Engineer: The target is TnpB, an IS66 family insertion sequence accessory protein from Planctomycetaceae: MIGLSRAMRVFVCTVPTDMRRSFDGLFGMAEQLMKQDPLSGHLFVFRNRNRDRLKLMYWDKDGMAIWYKCRAKGGFQLTTDLHPSDEKQKSAEITIDELSLLLGGIDSLR

The starting design is a 73-residue minibinder: MSLYEKLKKEYKKREYKNKKGEIITVEVEPDSVTIEVEHEGVIERVKYQLPDNEEARDALLEKVVEEVKKKLN

Modelled complex:
């Protein structure tokens, strides 16, 4: 289960993501597209084109973990949808509070 | 028998249903372990990469065992 801390930063990939991607694929997106360190201890958020599926990837001290959720209705709405980025901005930082709202304010992820 | 082999034998890829009506699946693979919960068309899944270091691997698997027990009630 994901352990959220106040020191953890959250980065959202603004490029729609194929949910068939697993560890190596998402690692590459975080590193190559988002220009972030996948081993940093921060949380990386990926959403599909239809916005009904979400993957969260993070490194804990023991290895990579990927959390996935498919939502039956309502989808996953991100504040980054309000400010379309240019090609240079393939990631955006959101707060832990924004992430909590995105996930429905749920504690089941911990 | 290692913790990995016990877990794999105990939770062969099959469905378990808890008291809440949630369907729990545990999938044990050579390099990962996945816990899936399905309820009323909503799917939540966590996939843990298994580390190469045996001590770290066992610690993660103990965490996975506890998580599965909680979900099965």
């Amino acid at each position: 289960m994901i352990g959220l801390s106040r020191a953890m930063r959250v980065f959202v990939c603004t490029v729609p993501t194929d949910m068939r991607r697993s560890f190596d694929g998402l690692f590459g997106m975080a590193e190559q597209l988002m220009k972030q360190d996948p081993l940093s201890g921060h949380l990386f958020v990926f959403r599909n084109r239809n916005r009904d599926r979400l993957k969260l990837m993070y490194w804990d001290k023991d290895g990579m973990a990927i959390w996935y959720k498919c939502r039956a209705k309502g989808g996953f709405q991100l504040t980054t949808d309000l400010h379309p980025s240019d090609e240079k901005q393939k990631s955006a930082e959101i707060t832990i509070d924004e992430l909590s709202l995105l996930l429905g304010g749920i504690d089941s992820l911990r | 028998m290692s913790l990995y082999e016990k877990l794999k034998k105990e939770y062969k890829k099959r469905e378990y249903k808890n008291k809440k009506g949630e369907i729990i699946t545990v999938e044990v693979e050579p390099d990962s372990v996945t816990i899936e919960v399905e309820h009323e068309g909503v799917i939540e899944r966590v996939k843990y990469q298994l580390p190469d270091n045996e001590e770290a691997r066992d610690a993660l698997l103990e965490k996975v065992v506890e998580e599965v027990k909680k979900k099965l009630n």

How does it sit?

Analyst: It has no reliable pose on the target. Every structure and outcome here is computed, and none is measured.

Engineer: What does K63F do, in the binder's second helix?

Analyst: Without a pose, K63 has no known partner. The swap is inferior by the score. The binder stays unplaced, so contacts offer no explanation.

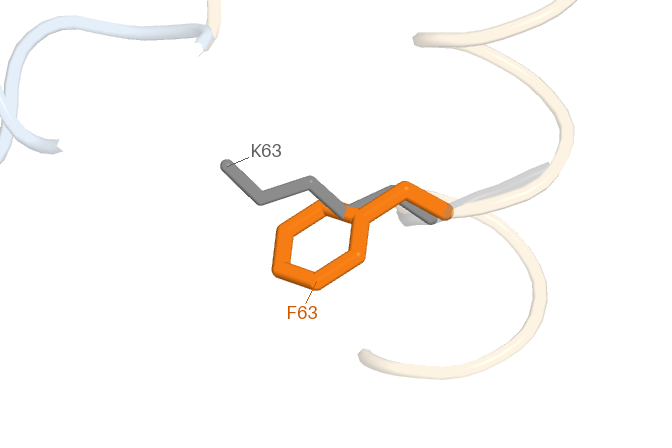
K63F, with the old binder overlaid on the new pose, the old side chain gray and the new orange; target residues, blue in these close-ups, are too distant to appear. These views use one predicted model apiece and draw its polar contacts as dashes; the description keeps to bonds found in a majority of the models.

Engineer: And K63V, at the same lysine?

Analyst: It is predicted to destabilize the complex. Again, no dependable pose emerges to show why.

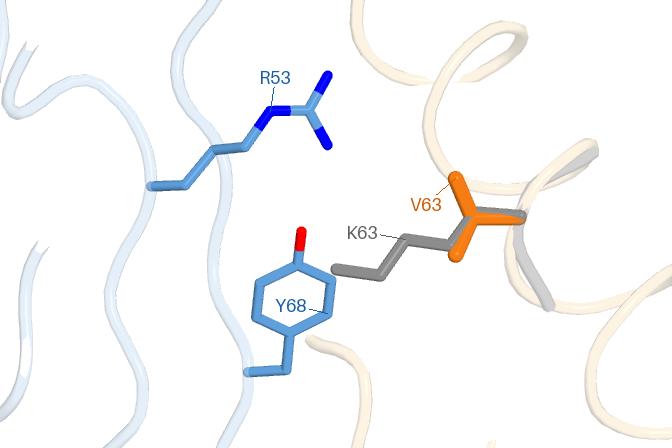
K63V, with the old binder overlaid on the new pose, near the target's R53 and Y68.

Engineer: What about K47I, in the binder's fourth strand?

Analyst: K47 has no assignable contacts either. This variant is far superior by the score and becomes the current lead. The binder now docks, with I47 against the target's F23 and its backbone hydrogen-bonded to the target's I66. A nonpolar, strand-favoring residue probably suits this hydrophobic spot better than lysine.

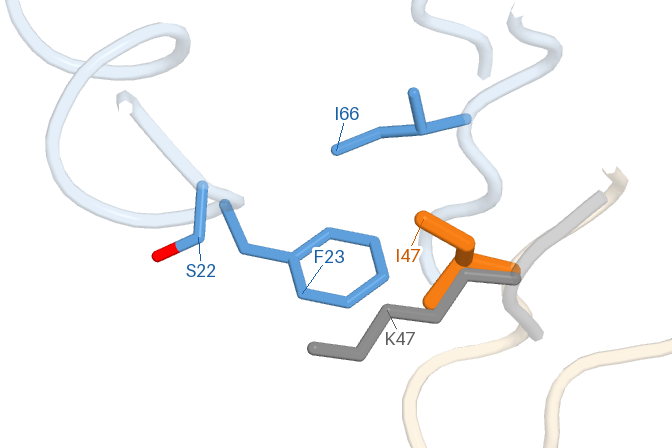
K47I beside the target's S22, F23 and I66.

Engineer: What happens with V42L, on that strand?

Analyst: V42 only grazes the target's K69 and C70. Leucine is predicted to destabilize the complex greatly. The pose becomes uncertain, perhaps because valine's branching near the backbone helps keep the strand extended.

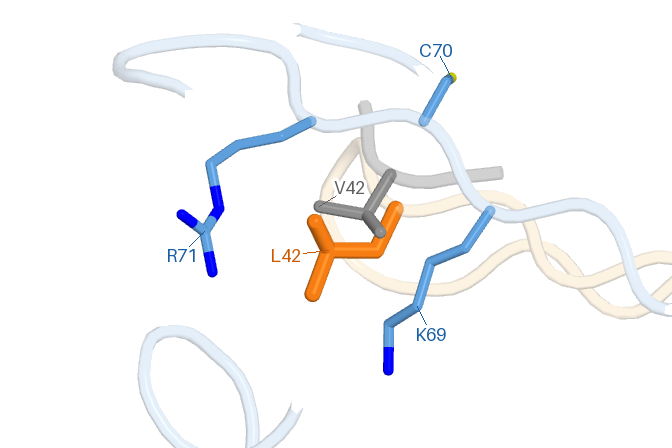
V42L beside the target's K69, C70 and R71.

Engineer: How does Y48F fare?

Analyst: Y48 rests on the target's A65. By the score, phenylalanine is far inferior. No clear pose remains, which suggests the hydroxyl matters, though the contacts don't show how.

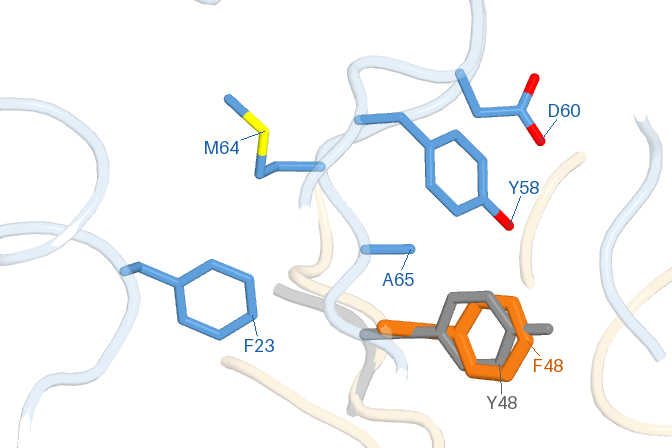
Y48F with the target's F23, Y58, D60, M64 and A65.

Engineer: And I47R?

Analyst: I47 has its contact with the target's F23 and backbone bond to I66. The swap is inferior by the score. Arginine keeps both and adds a hydrogen bond to the target's S22, but a flexible, charged chain probably fits the hydrophobic surface less well.

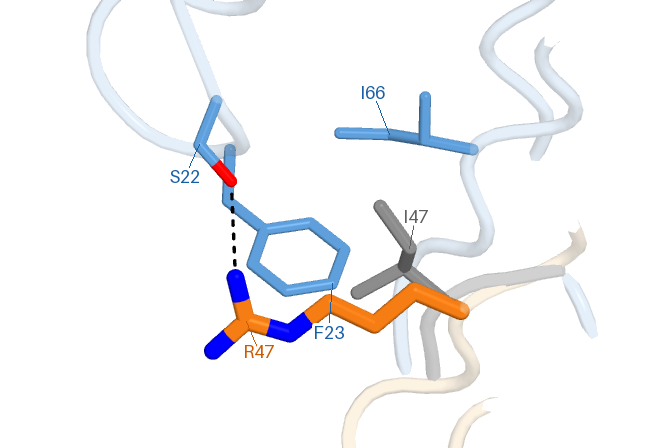
I47R beside the target's S22, F23 and I66.

Engineer: What does R45Q do?

Analyst: R45 lies against the target's Y68, and their backbones share a hydrogen bond. Glutamine is predicted to stabilize the complex greatly, making this the current lead. Both contacts persist, and the binder's I47 now also packs against the target's I66. A shorter, neutral side chain may let the strands settle together.

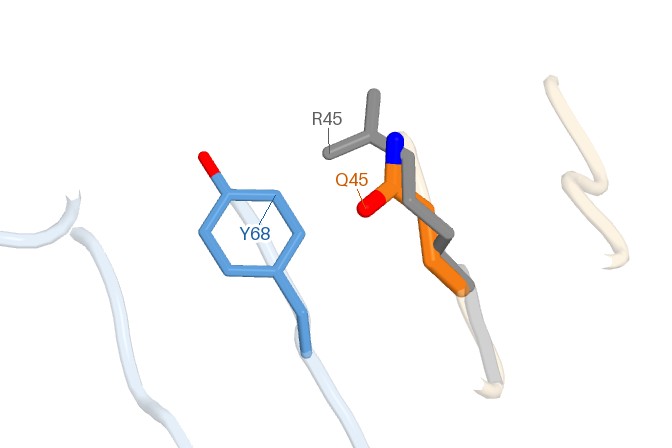
R45Q beside the target's Y68.

Engineer: And Q49R, farther along the strand?

Analyst: Q49 touches the target's F23 and M64, with a backbone bond to the latter. The variant is superior by the score and takes over as the current lead. Arginine gives up the packing on M64, keeps the rest, and forms a salt bridge with the target's D24. That charge pairing likely explains the gain.

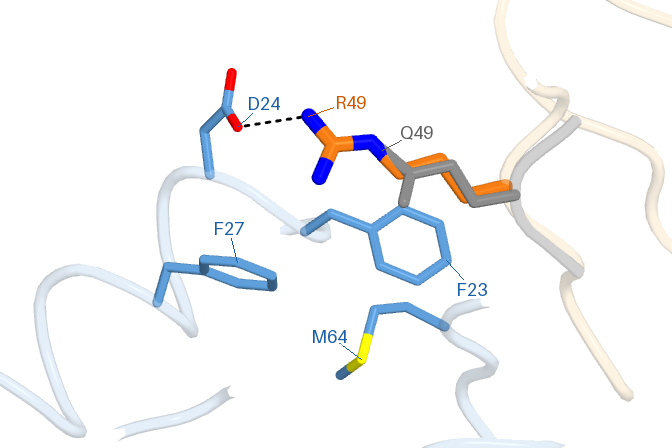
Q49R with the target's F23, D24, F27 and M64.

Engineer: What about K71Y, in the second helix?

Analyst: The binder's K71 has no lasting contact with the target. Tyrosine is predicted to destabilize the complex. It does reach the target's R110, so the contacts leave the loss unexplained.

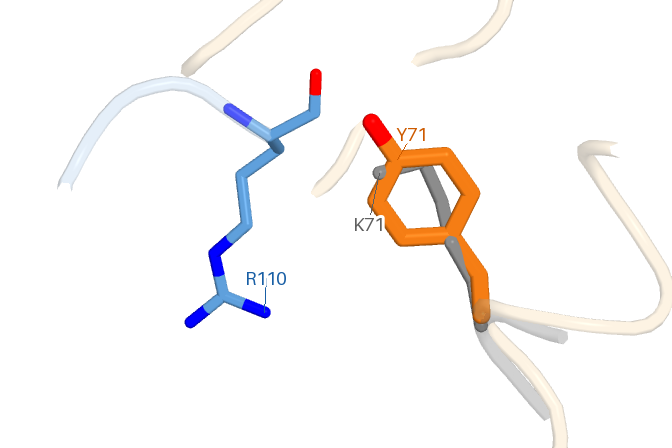
K71Y beside the target's R110.

Engineer: How does V46P turn out?

Analyst: V46 brushes the target's Y58, I66 and W67. The score rates proline far inferior. It packs against the target's W67, and the interface shifts. The binder's G41 gains a backbone bond to the target's A72, while the binder's E44 trades its hydrogen bond to the target's W67 for packing and a salt bridge with K69. The binder's K63 loses a salt bridge with the target's D60. Proline, rigid and lacking an amide hydrogen, probably distorts the strand.

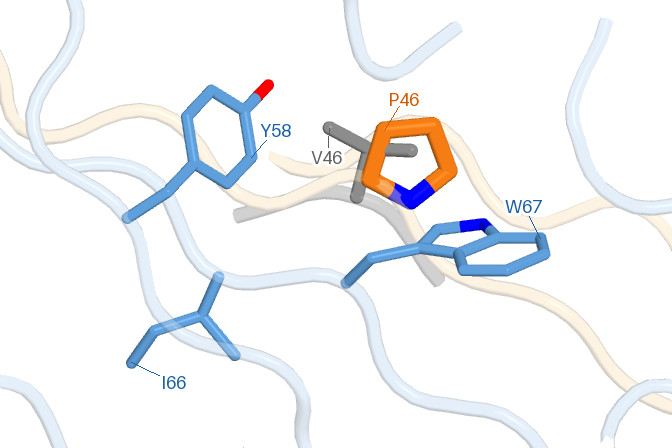
V46P with the target's Y58, I66 and W67.

Engineer: And Y16F, in the first strand?

Analyst: Y16 makes no consistent target contact. The variant is about level by the score, so the current lead stays. Phenylalanine makes none either, which likely explains the indifference.

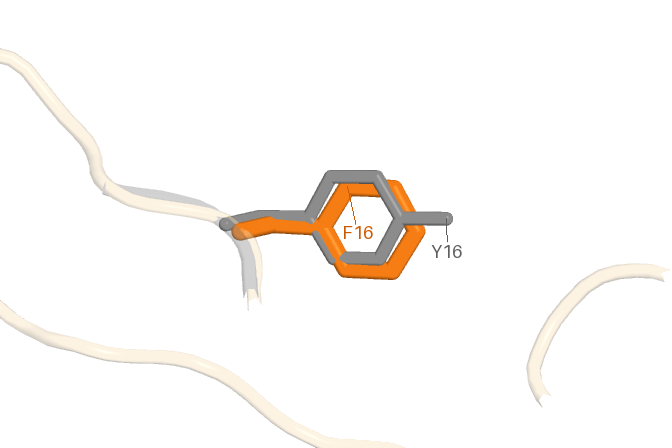
Y16F, with no target residue near enough to draw.

Engineer: What does G41A do, in the loop before the fourth strand?

Analyst: G41 lightly touches the target's C70 and A72. A large destabilization is predicted. Alanine keeps only the faint touch on the target's A72. The loop may need a backbone shape that glycine adopts most easily.

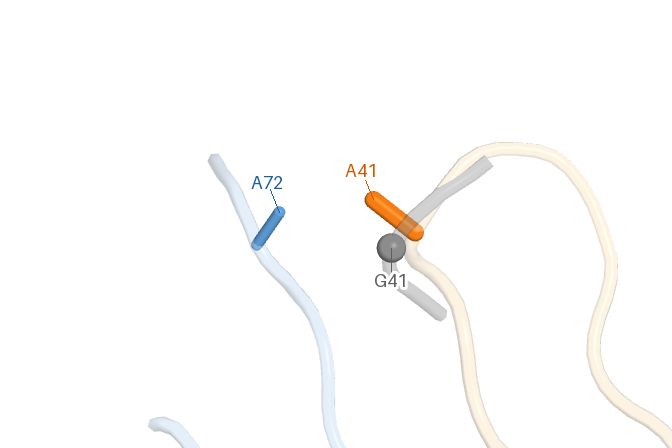
G41A beside the target's A72.

Engineer: And Q45V?

Analyst: Q45 has the packing and backbone bond with the target's Y68. Valine proves far inferior by the score. The binder no longer docks convincingly. Arginine and glutamine both allow a pose, so lying along that ring may take a longer side chain, unbranched near the backbone.

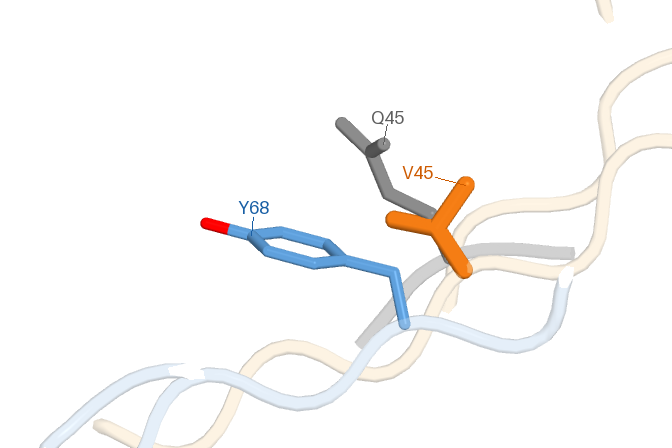
Q45V beside the target's Y68.

Engineer: What about E44D?

Analyst: E44 packs against the target's W67 and hydrogen-bonds to it. This swap is predicted to destabilize the complex severely. Aspartate loses both contacts and forms a salt bridge with the target's K69, which the binder's V42 stops packing against. Being one carbon shorter, it probably cannot reach the tryptophan.

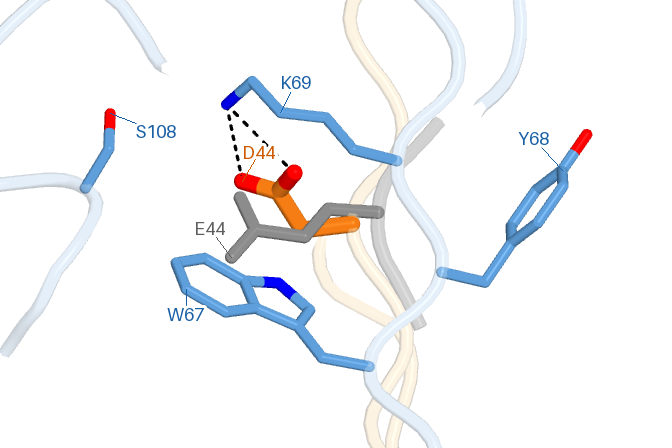
E44D with the target's W67, Y68, K69 and S108.

Engineer: How does G41W fare?

Analyst: It replaces the glycine that skims the target's C70 and A72, and is far inferior by the score. Tryptophan gains a backbone bond to the target's A72 and leans on its K73, but these apparently cannot repay the loss of glycine's flexibility.

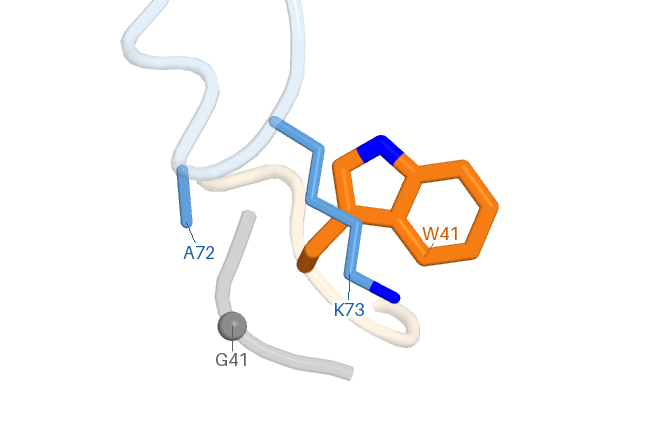
G41W beside the target's A72 and K73.

Engineer: And I47V?

Analyst: In the current lead, I47 packs against the target's F23 and I66, with a backbone bond to the latter. The prediction is a large destabilization. Valine keeps the bond and the F23 contact but loses the packing on I66. With lysine and arginine also inferior, the site seems to need both nonpolar character and enough reach.

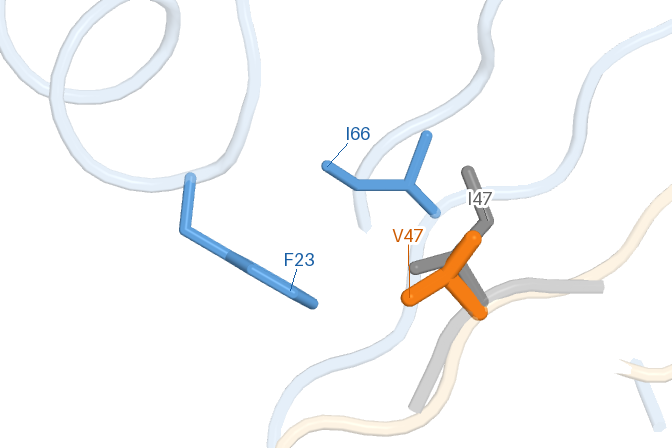
I47V beside the target's F23 and I66.

Engineer: What does G41I do?

Analyst: The glycine again has only slight contact with the target's C70 and A72. By the score, isoleucine is far inferior. It packs against the target's A72 and K73, yet small, branched and aromatic replacements all lose, pointing to a backbone requirement.

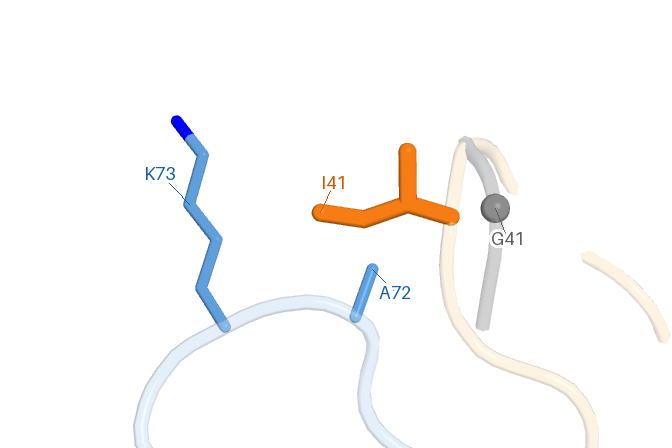
G41I beside the target's A72 and K73.

Engineer: Which design comes out best overall?

Analyst: The one carrying R45Q+K47I+Q49R, which is far superior to the start by the score and has a confidently predicted interface: MSLYEKLKKEYKKREYKNKKGEIITVEVEPDSVTIEVEHEGVIEQVIYRLPDNEEARDALLEKVVEEVKKKLN

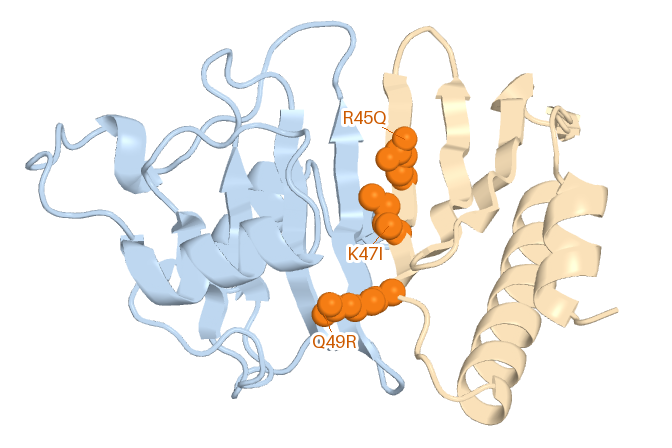
The final complex, with the target pale blue, the binder pale orange and the side chains that differ from the start as orange spheres.

Engineer: So what does this target want from a binder?

Analyst: The predictions favor a strand paired with the target's own, through backbone bonds from the binder's I43, Q45, I47 and R49 to the target's C70, Y68, I66 and M64, respectively.

Among side chains, they favor isoleucine at binder position 47 to cover the target's F23 and I66, neutral glutamine at 45 along its Y68, and arginine at 49 for its D24. Glutamate at 44 reaches the target's W67, valine at 42 meets its K69, and tyrosine at 48 rests on its A65. Lysine at 63 pairs with the target's D60.

They disfavor replacing the binder's G41, putting proline in the pairing strand, shortening residues 44, 45 or 47, placing a positive charge at 47, or removing the hydroxyl at 48. An added contact alone is a poor guide, since several variants gain one and are still inferior by the score.